Client: The target is a bacterial DUF4377 domain-containing protein: MKSSLLLGALLLAGCAQGPANQVMEVNDQLAHCVGVAPMKCMQVREESSEPWQLFYQQIEGFAFEPGYRYRLEVAVSEVKNPPADGSSLHYQLVRVIEKQPVR

The starting nanobody, numbered sequentially, is: DVQLVESGGGVVQPGGSLRLSCVASGYSISYLSMGWYRQAPGKEREKVAHIFEGDIIIYADSAKGRFTISRDESKNTVYLQMNSLRPEDTAAYYCRAIDIYTRPQYWGQGTLVTVSS

Consultant: Every structure and outcome here is a computed prediction, not a laboratory measurement.

Client: Is the candidate with p.Glu53Ile, p.Asp55Gly and p.Pro104Arg an improvement over the starting design?

Consultant: Yes, a predicted improvement, and it becomes the template. In CDR3, Pro104 rests against target Leu89; arginine keeps that contact, adding a salt bridge to target Glu78 and a hydrogen bond to Ser88. In CDR2, position 53 trades its backbone hydrogen bond with target Gln53 for a faint touch, while 55 has no steady contact either way. The pose shifts: binder Thr102 moves its backbone bond from target Ser87 to Tyr91, and binder Arg103 gains target Val44. Arginine's reach and charge plausibly help, though no mutation is isolated.

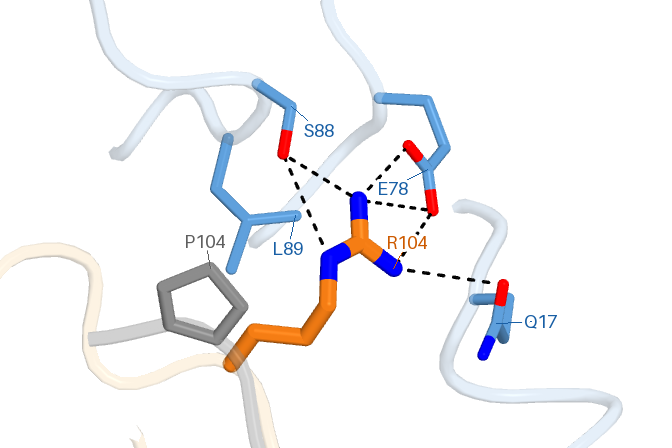
Position 104 in p.Pro104Arg, with the old side chain gray, the new one orange, and target residues including Glu78, Ser88 and Leu89 blue. Throughout, dashed lines are the polar contacts of just the one model drawn; a bond that most other predictions lack is treated as absent in the text.

Client: Are p.Ile58Val and p.Thr102Asp expected to increase affinity?

Consultant: Yes, an increase is expected, and both join the template. CDR2's Ile58 packs against target Pro51, whereas the smaller valine only grazes Ser49, Glu50 and Pro51. Asp102 keeps the backbone bond to target Tyr91 but loses threonine's packing on Ser87. These lighter contacts don't explain the gain.

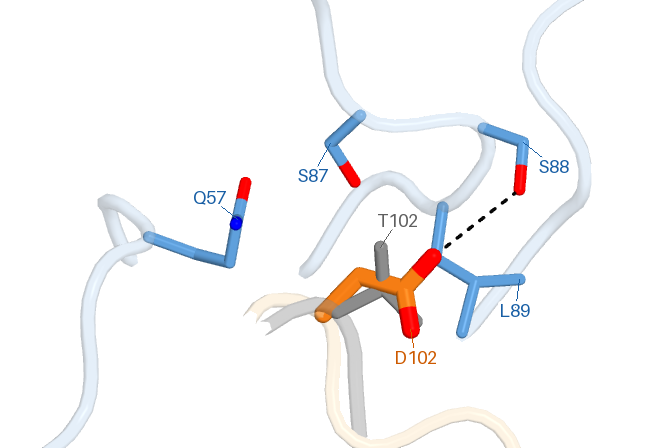
The p.Thr102Asp site beside target Gln57, Ser87, Ser88 and Leu89.

Client: Should p.Tyr101Phe, p.Arg103Asp and p.Arg104Leu go into affinity maturation?

Consultant: No; they are predicted to undermine binding badly, leaving no reliable pose. In the template, Tyr101 lies against target Tyr56 and hydrogen-bonds through the backbone to Gln57, while Arg103 rests on target Val44 and Phe55. This candidate removes a hydroxyl, reverses a charge and forfeits the salt bridge to target Glu78. Any of these could matter.

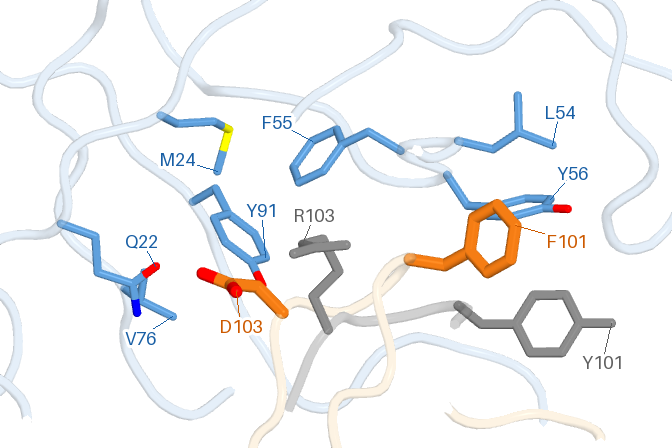
Mutations p.Arg103Asp and p.Tyr101Phe overlaid on the template's pose, near target Phe55, Tyr56 and Tyr91.

Client: With p.Val58Ile and p.Ile100Val, is the binder stronger or weaker?

Consultant: Much weaker, by prediction, with no dependable placement. Val58 only brushes the target around Pro51, and CDR3's Ile100 skims target Leu54 and Tyr56, so contacts explain little. Earlier designs accommodate Ile58, which casts some suspicion on Val100 without proving it responsible.

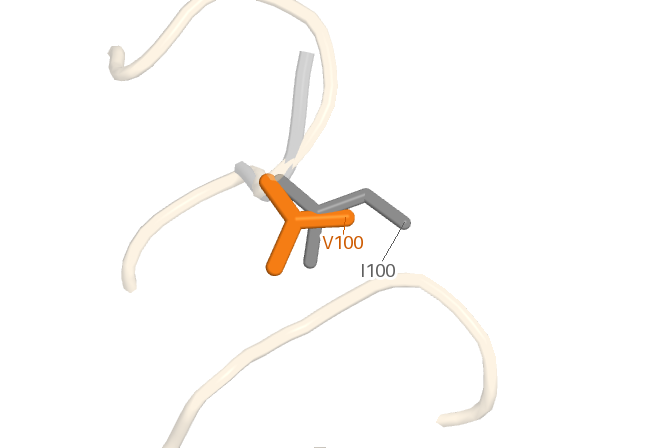
Mutation p.Ile100Val overlaid on the template's pose, with no target residue close enough to draw.

Client: What's the verdict on p.Ile56Pro?

Consultant: Neutral: predicted binding is about the same, so the template stays. Both residues at this CDR2 position pack against target Pro51, suggesting that either nonpolar shape can cover its ring.

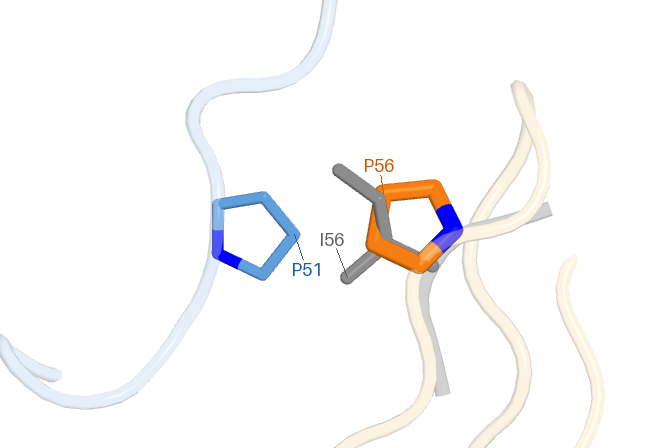
The p.Ile56Pro site next to target Pro51.

Client: Do p.Arg96Pro and p.Arg103Phe improve on the template?

Consultant: No, they are a large predicted step backward, and the pose becomes uncertain. Arg96, at the base of CDR3, forms a salt bridge with target Glu46, which proline cannot replace. Phenylalanine might seem suited to Arg103's hydrophobic partners, target Val44 and Phe55, but its effect can't be separated from proline's.

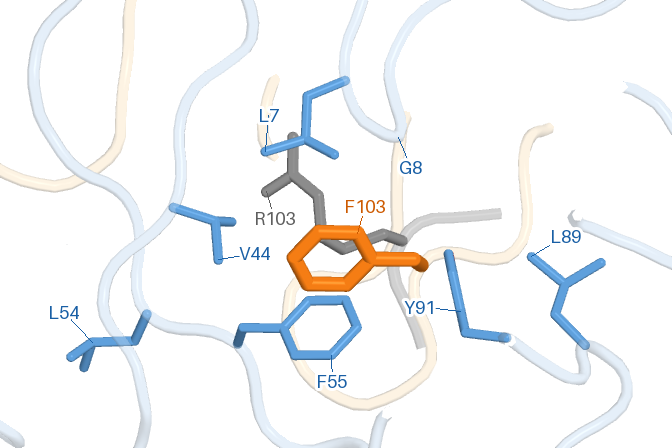
The p.Arg103Phe site among target Val44, Leu54, Phe55 and Tyr91.

Client: Would you expect higher affinity from p.Ile53Asp, p.Asp102Thr and p.Arg104Pro?

Consultant: No; a decrease is expected. Position 53 has a backbone bond to target Gln53 in both the current template and this candidate. Thr102 bonds to and packs on target Ser87, giving up Tyr91. Pro104 retains target Leu89 but loses Glu78 and Ser88. Binder Arg103 also leaves target Val44, although framework Lys47 gains packing on target Glu50. CDR3 essentially regains its starting contacts, suggesting that the template's arrangement is preferable.

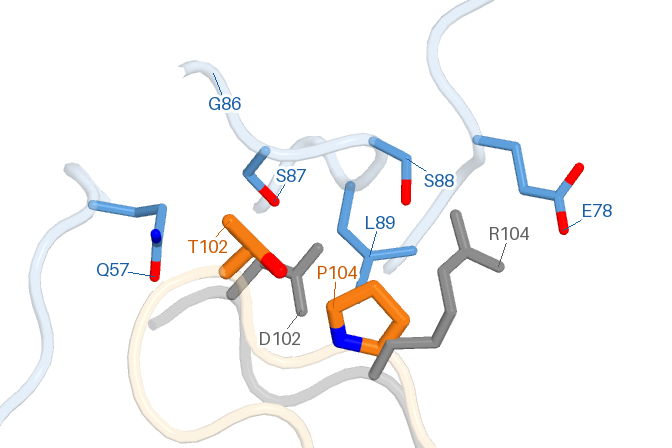
Mutations p.Asp102Thr and p.Arg104Pro near target Glu78, Ser87, Ser88 and Leu89.

Client: Does p.Tyr101Arg belong in the maturation round?

Consultant: No; it seems to undermine predicted binding severely, and no credible pose emerges. This mutation stands alone, so position 101 itself matters. A flexible, charged chain probably cannot reproduce the fit of tyrosine's ring against target Tyr56, which may also position the backbone bond to Gln57.

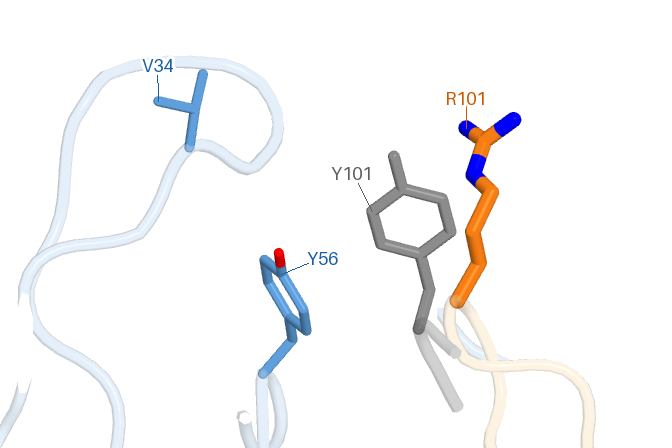
Mutation p.Tyr101Arg overlaid on the template's pose, beside target Val34 and Tyr56.

Client: Which describes p.Phe52Asn, p.Tyr101Ser and p.Arg104Tyr better: a stronger binder or a weaker one?

Consultant: A far weaker one in the prediction, which cannot place it reliably. CDR2's Phe52 normally covers target Glu50, Pro51 and Gln53. Small polar residues replace both that ring and Tyr101's, while position 104 loses the charge that pairs with target Glu78. The individual costs are unknown.

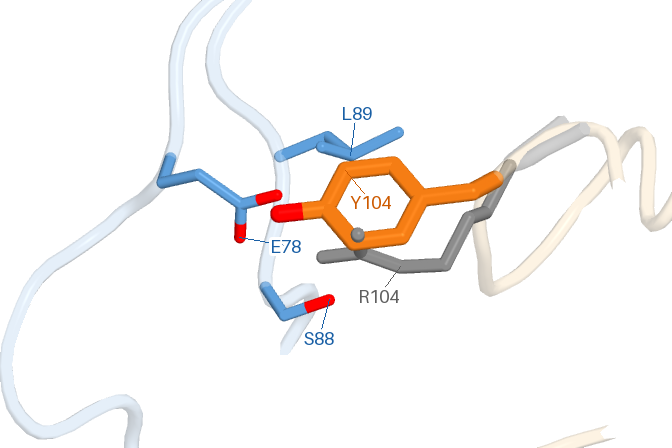
Mutation p.Arg104Tyr overlaid on the template's pose, near target Glu78, Ser88 and Leu89.

Client: And the verdict on p.Arg103Val with p.Gln105Leu?

Consultant: Unfavourable, with much weaker predicted binding and an unresolved pose. CDR3's Gln105 only brushes target Gln17, Gln22 and Glu46. Arg103 has the firmer role, and valine may be too short to reach target Val44 and Phe55, though leucine could contribute to the loss.

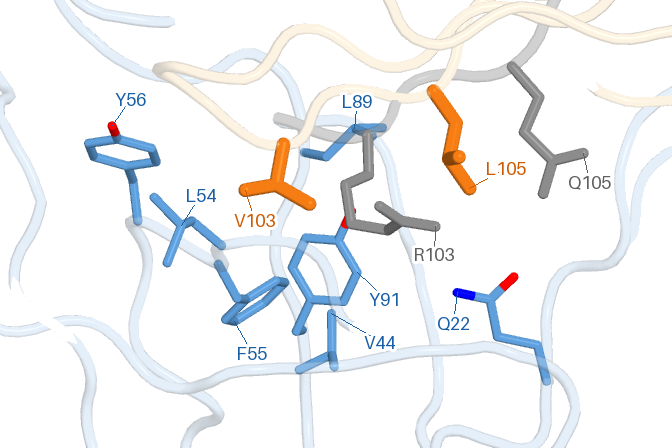
Mutations p.Arg103Val and p.Gln105Leu with target Gln22, Val44 and Phe55.

Client: Is the candidate with p.Ile56Gly and p.Tyr101Ile an improvement?

Consultant: No, it's predicted to be far worse, with no convincing docking. Glycine removes the side chain covering target Pro51. Isoleucine keeps position 101 hydrophobic but offers target Tyr56 a branched shape in place of a flat ring. Either change could be responsible.

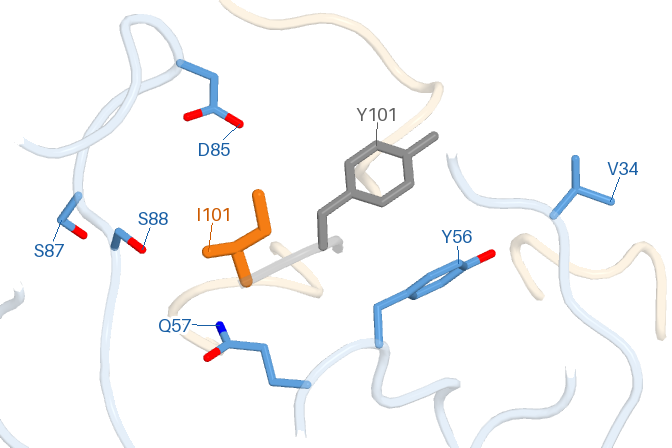
The p.Tyr101Ile site near target Val34, Tyr56 and Gln57.

Client: Should affinity rise with p.Arg96Lys and p.Tyr101Leu?

Consultant: No; a steep fall is expected, and the placement is doubtful. Lysine keeps the charge facing target Glu46 but lacks arginine's broad hydrogen-bonding tip, while leucine removes the ring against target Tyr56. Since position 101 is already sensitive, this doesn't settle whether lysine could serve at 96.

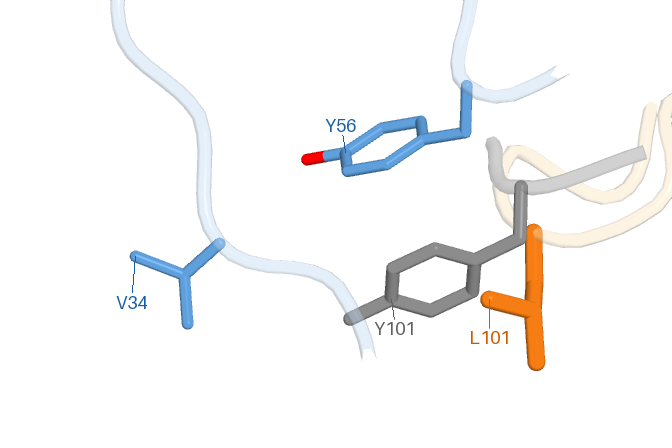
Mutation p.Tyr101Leu overlaid on the template's pose, beside target Val34 and Tyr56.

Client: Would you take p.Arg96Tyr into maturation?

Consultant: No; modelled binding suffers greatly, and no trustworthy pose remains. Tyrosine is large but uncharged, so it cannot keep the salt bridge to target Glu46. With nothing else mutated, that pairing looks important, although arginine may also support the loop's shape.

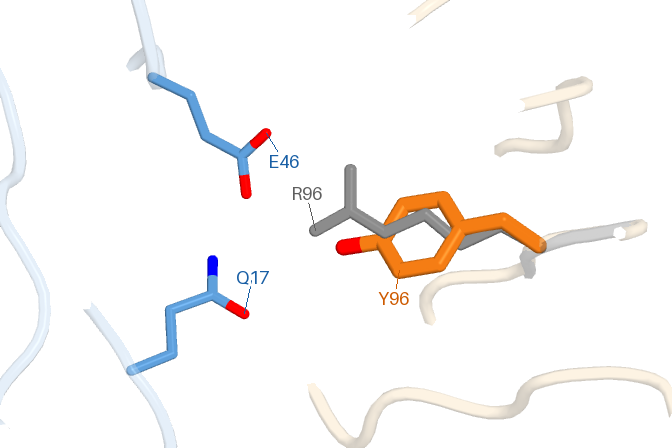
Mutation p.Arg96Tyr overlaid on the template's pose, near target Gln17 and Glu46.

Client: Does p.Ile100Arg make a stronger binder or a weaker one?

Consultant: A stronger one, as predicted, and it becomes the template. Like isoleucine, arginine merely skims target Leu54 and Tyr56, so no new contact accounts for the gain. A charged residue may suit this peripheral spot or favor a useful loop shape, but that is conjecture.

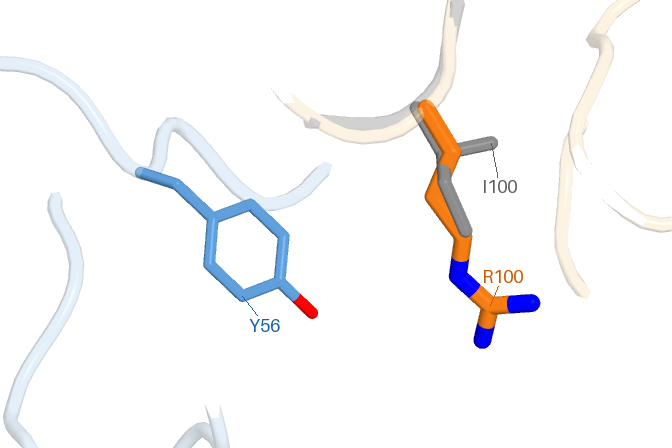
The p.Ile100Arg site beside target Tyr56.

Client: What's your verdict on p.Val58Arg and p.Asp102Leu?

Consultant: Strongly unfavourable for predicted binding, with no settled pose. Arginine adds bulk where Val58 lightly meets target Ser49, Glu50 and Pro51. Asp102 bonds to target Tyr91 through the backbone, which leucine could do in principle. Crowding or a reshaped loop is possible, but the contacts don't identify the cause.

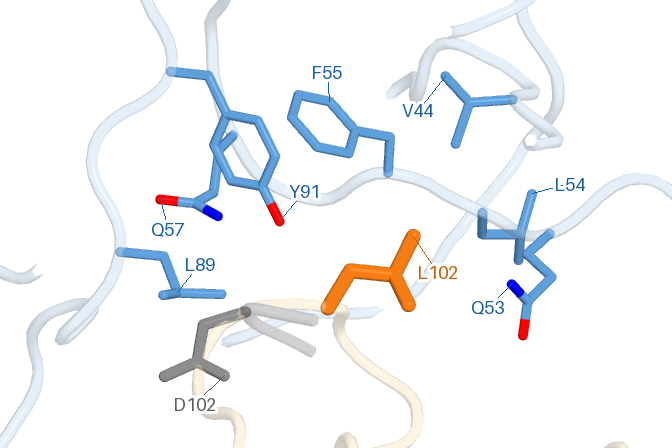
The p.Asp102Leu site with target Gln57, Leu89 and Tyr91.

Client: Is p.Arg103Lys an improvement over the template?

Consultant: No, it's a major predicted setback, and the complex is no longer placed with confidence. Lysine preserves the positive charge, so charge alone is insufficient. Arginine's length and flat guanidinium group probably fit against target Val44 and Phe55 in a way lysine cannot.

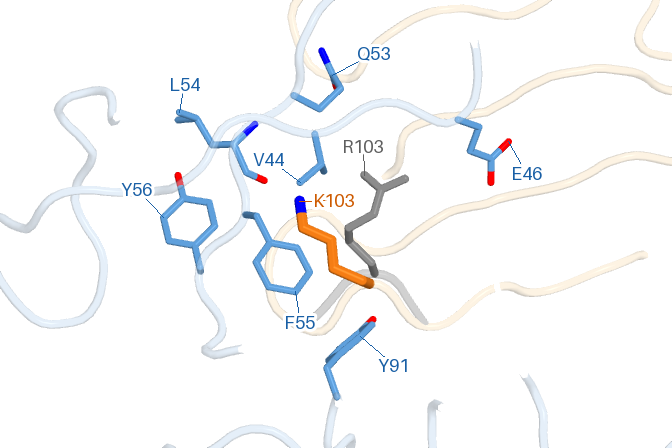
Mutation p.Arg103Lys overlaid on the template's pose, near target Val44, Glu46 and Phe55.

Client: Are p.Asp102Glu and p.Arg104Tyr expected to raise affinity?

Consultant: No; a large drop is expected, without a reliable pose. Glutamate lengthens the side chain at the backbone link to target Tyr91, and tyrosine gives up the salt bridge to target Glu78. The lost bridge is a plausible cause, but glutamate isn't cleared.

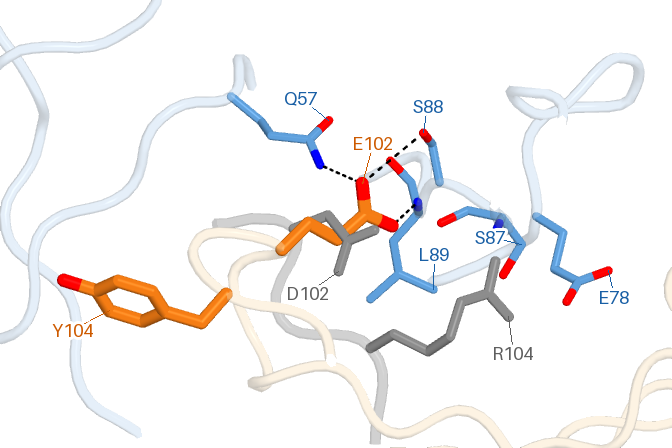
Mutations p.Asp102Glu and p.Arg104Tyr near target Gln57, Glu78, Ser88 and Leu89.

Client: Should p.Tyr101Glu and p.Arg104Phe go forward into maturation?

Consultant: No; they are predicted to weaken binding greatly, although a pose persists. Glu101 barely reaches target Tyr56 and Gln57, losing the packing and backbone bond. Phe104 lies against target Glu78, Ser88 and Leu89 without arginine's salt bridge or hydrogen bond. Binder Asp102 gains packing on target Ser87, which apparently cannot compensate.

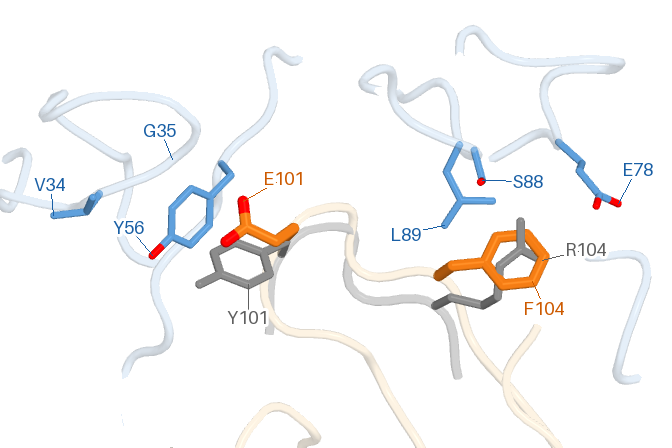
Mutations p.Arg104Phe and p.Tyr101Glu with target Tyr56, Glu78, Ser88 and Leu89.

Client: Which design is best overall?

Consultant: The template carrying p.Glu53Ile, p.Asp55Gly, p.Ile58Val, p.Ile100Arg, p.Thr102Asp and p.Pro104Arg. It is predicted to bind far better than the start, with a confidently modelled interface.

Its sequence is: DVQLVESGGGVVQPGGSLRLSCVASGYSISYLSMGWYRQAPGKEREKVAHIFIGGIIVYADSAKGRFTISRDESKNTVYLQMNSLRPEDTAAYYCRAIDRYDRRQYWGQGTLVTVSS

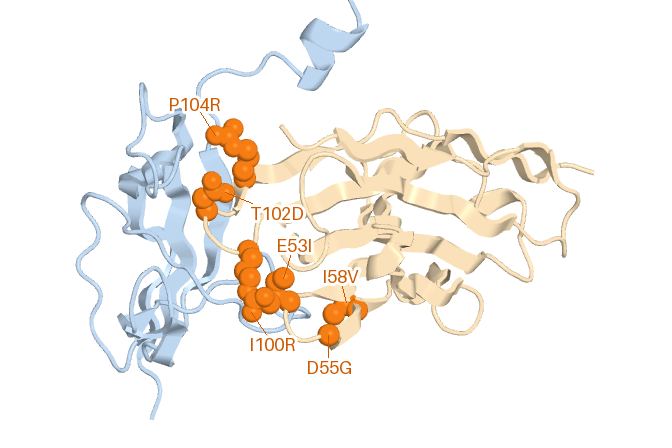
The whole final complex, with the target pale blue, the binder pale orange and side chains differing from the start as orange spheres.

Client: What does this target want from a binder?

Consultant: The predictions favor a CDR3 with Arg96 pairing with target Glu46, Tyr101 against target Tyr56, and Arg103 on target Val44 and Phe55. Single mutations show all three positions to be sensitive. They also favor Arg104, reaching target Glu78, Ser88 and Leu89, and Asp102, with its backbone bond to target Tyr91, though both are assessed only in combinations. Arginine beats isoleucine at 100 for unclear reasons.

In CDR2, the favored design covers target Pro51 with aromatic Phe52 and a nonpolar residue at 56, either isoleucine or proline, while Ile53 makes a backbone bond to target Gln53. Framework Lys47 forms salt bridges with target Glu47 and Glu50.

The predictions argue against removing the positive charges that face the target's glutamates, replacing Tyr101, or assuming that lysine can stand in for Arg103.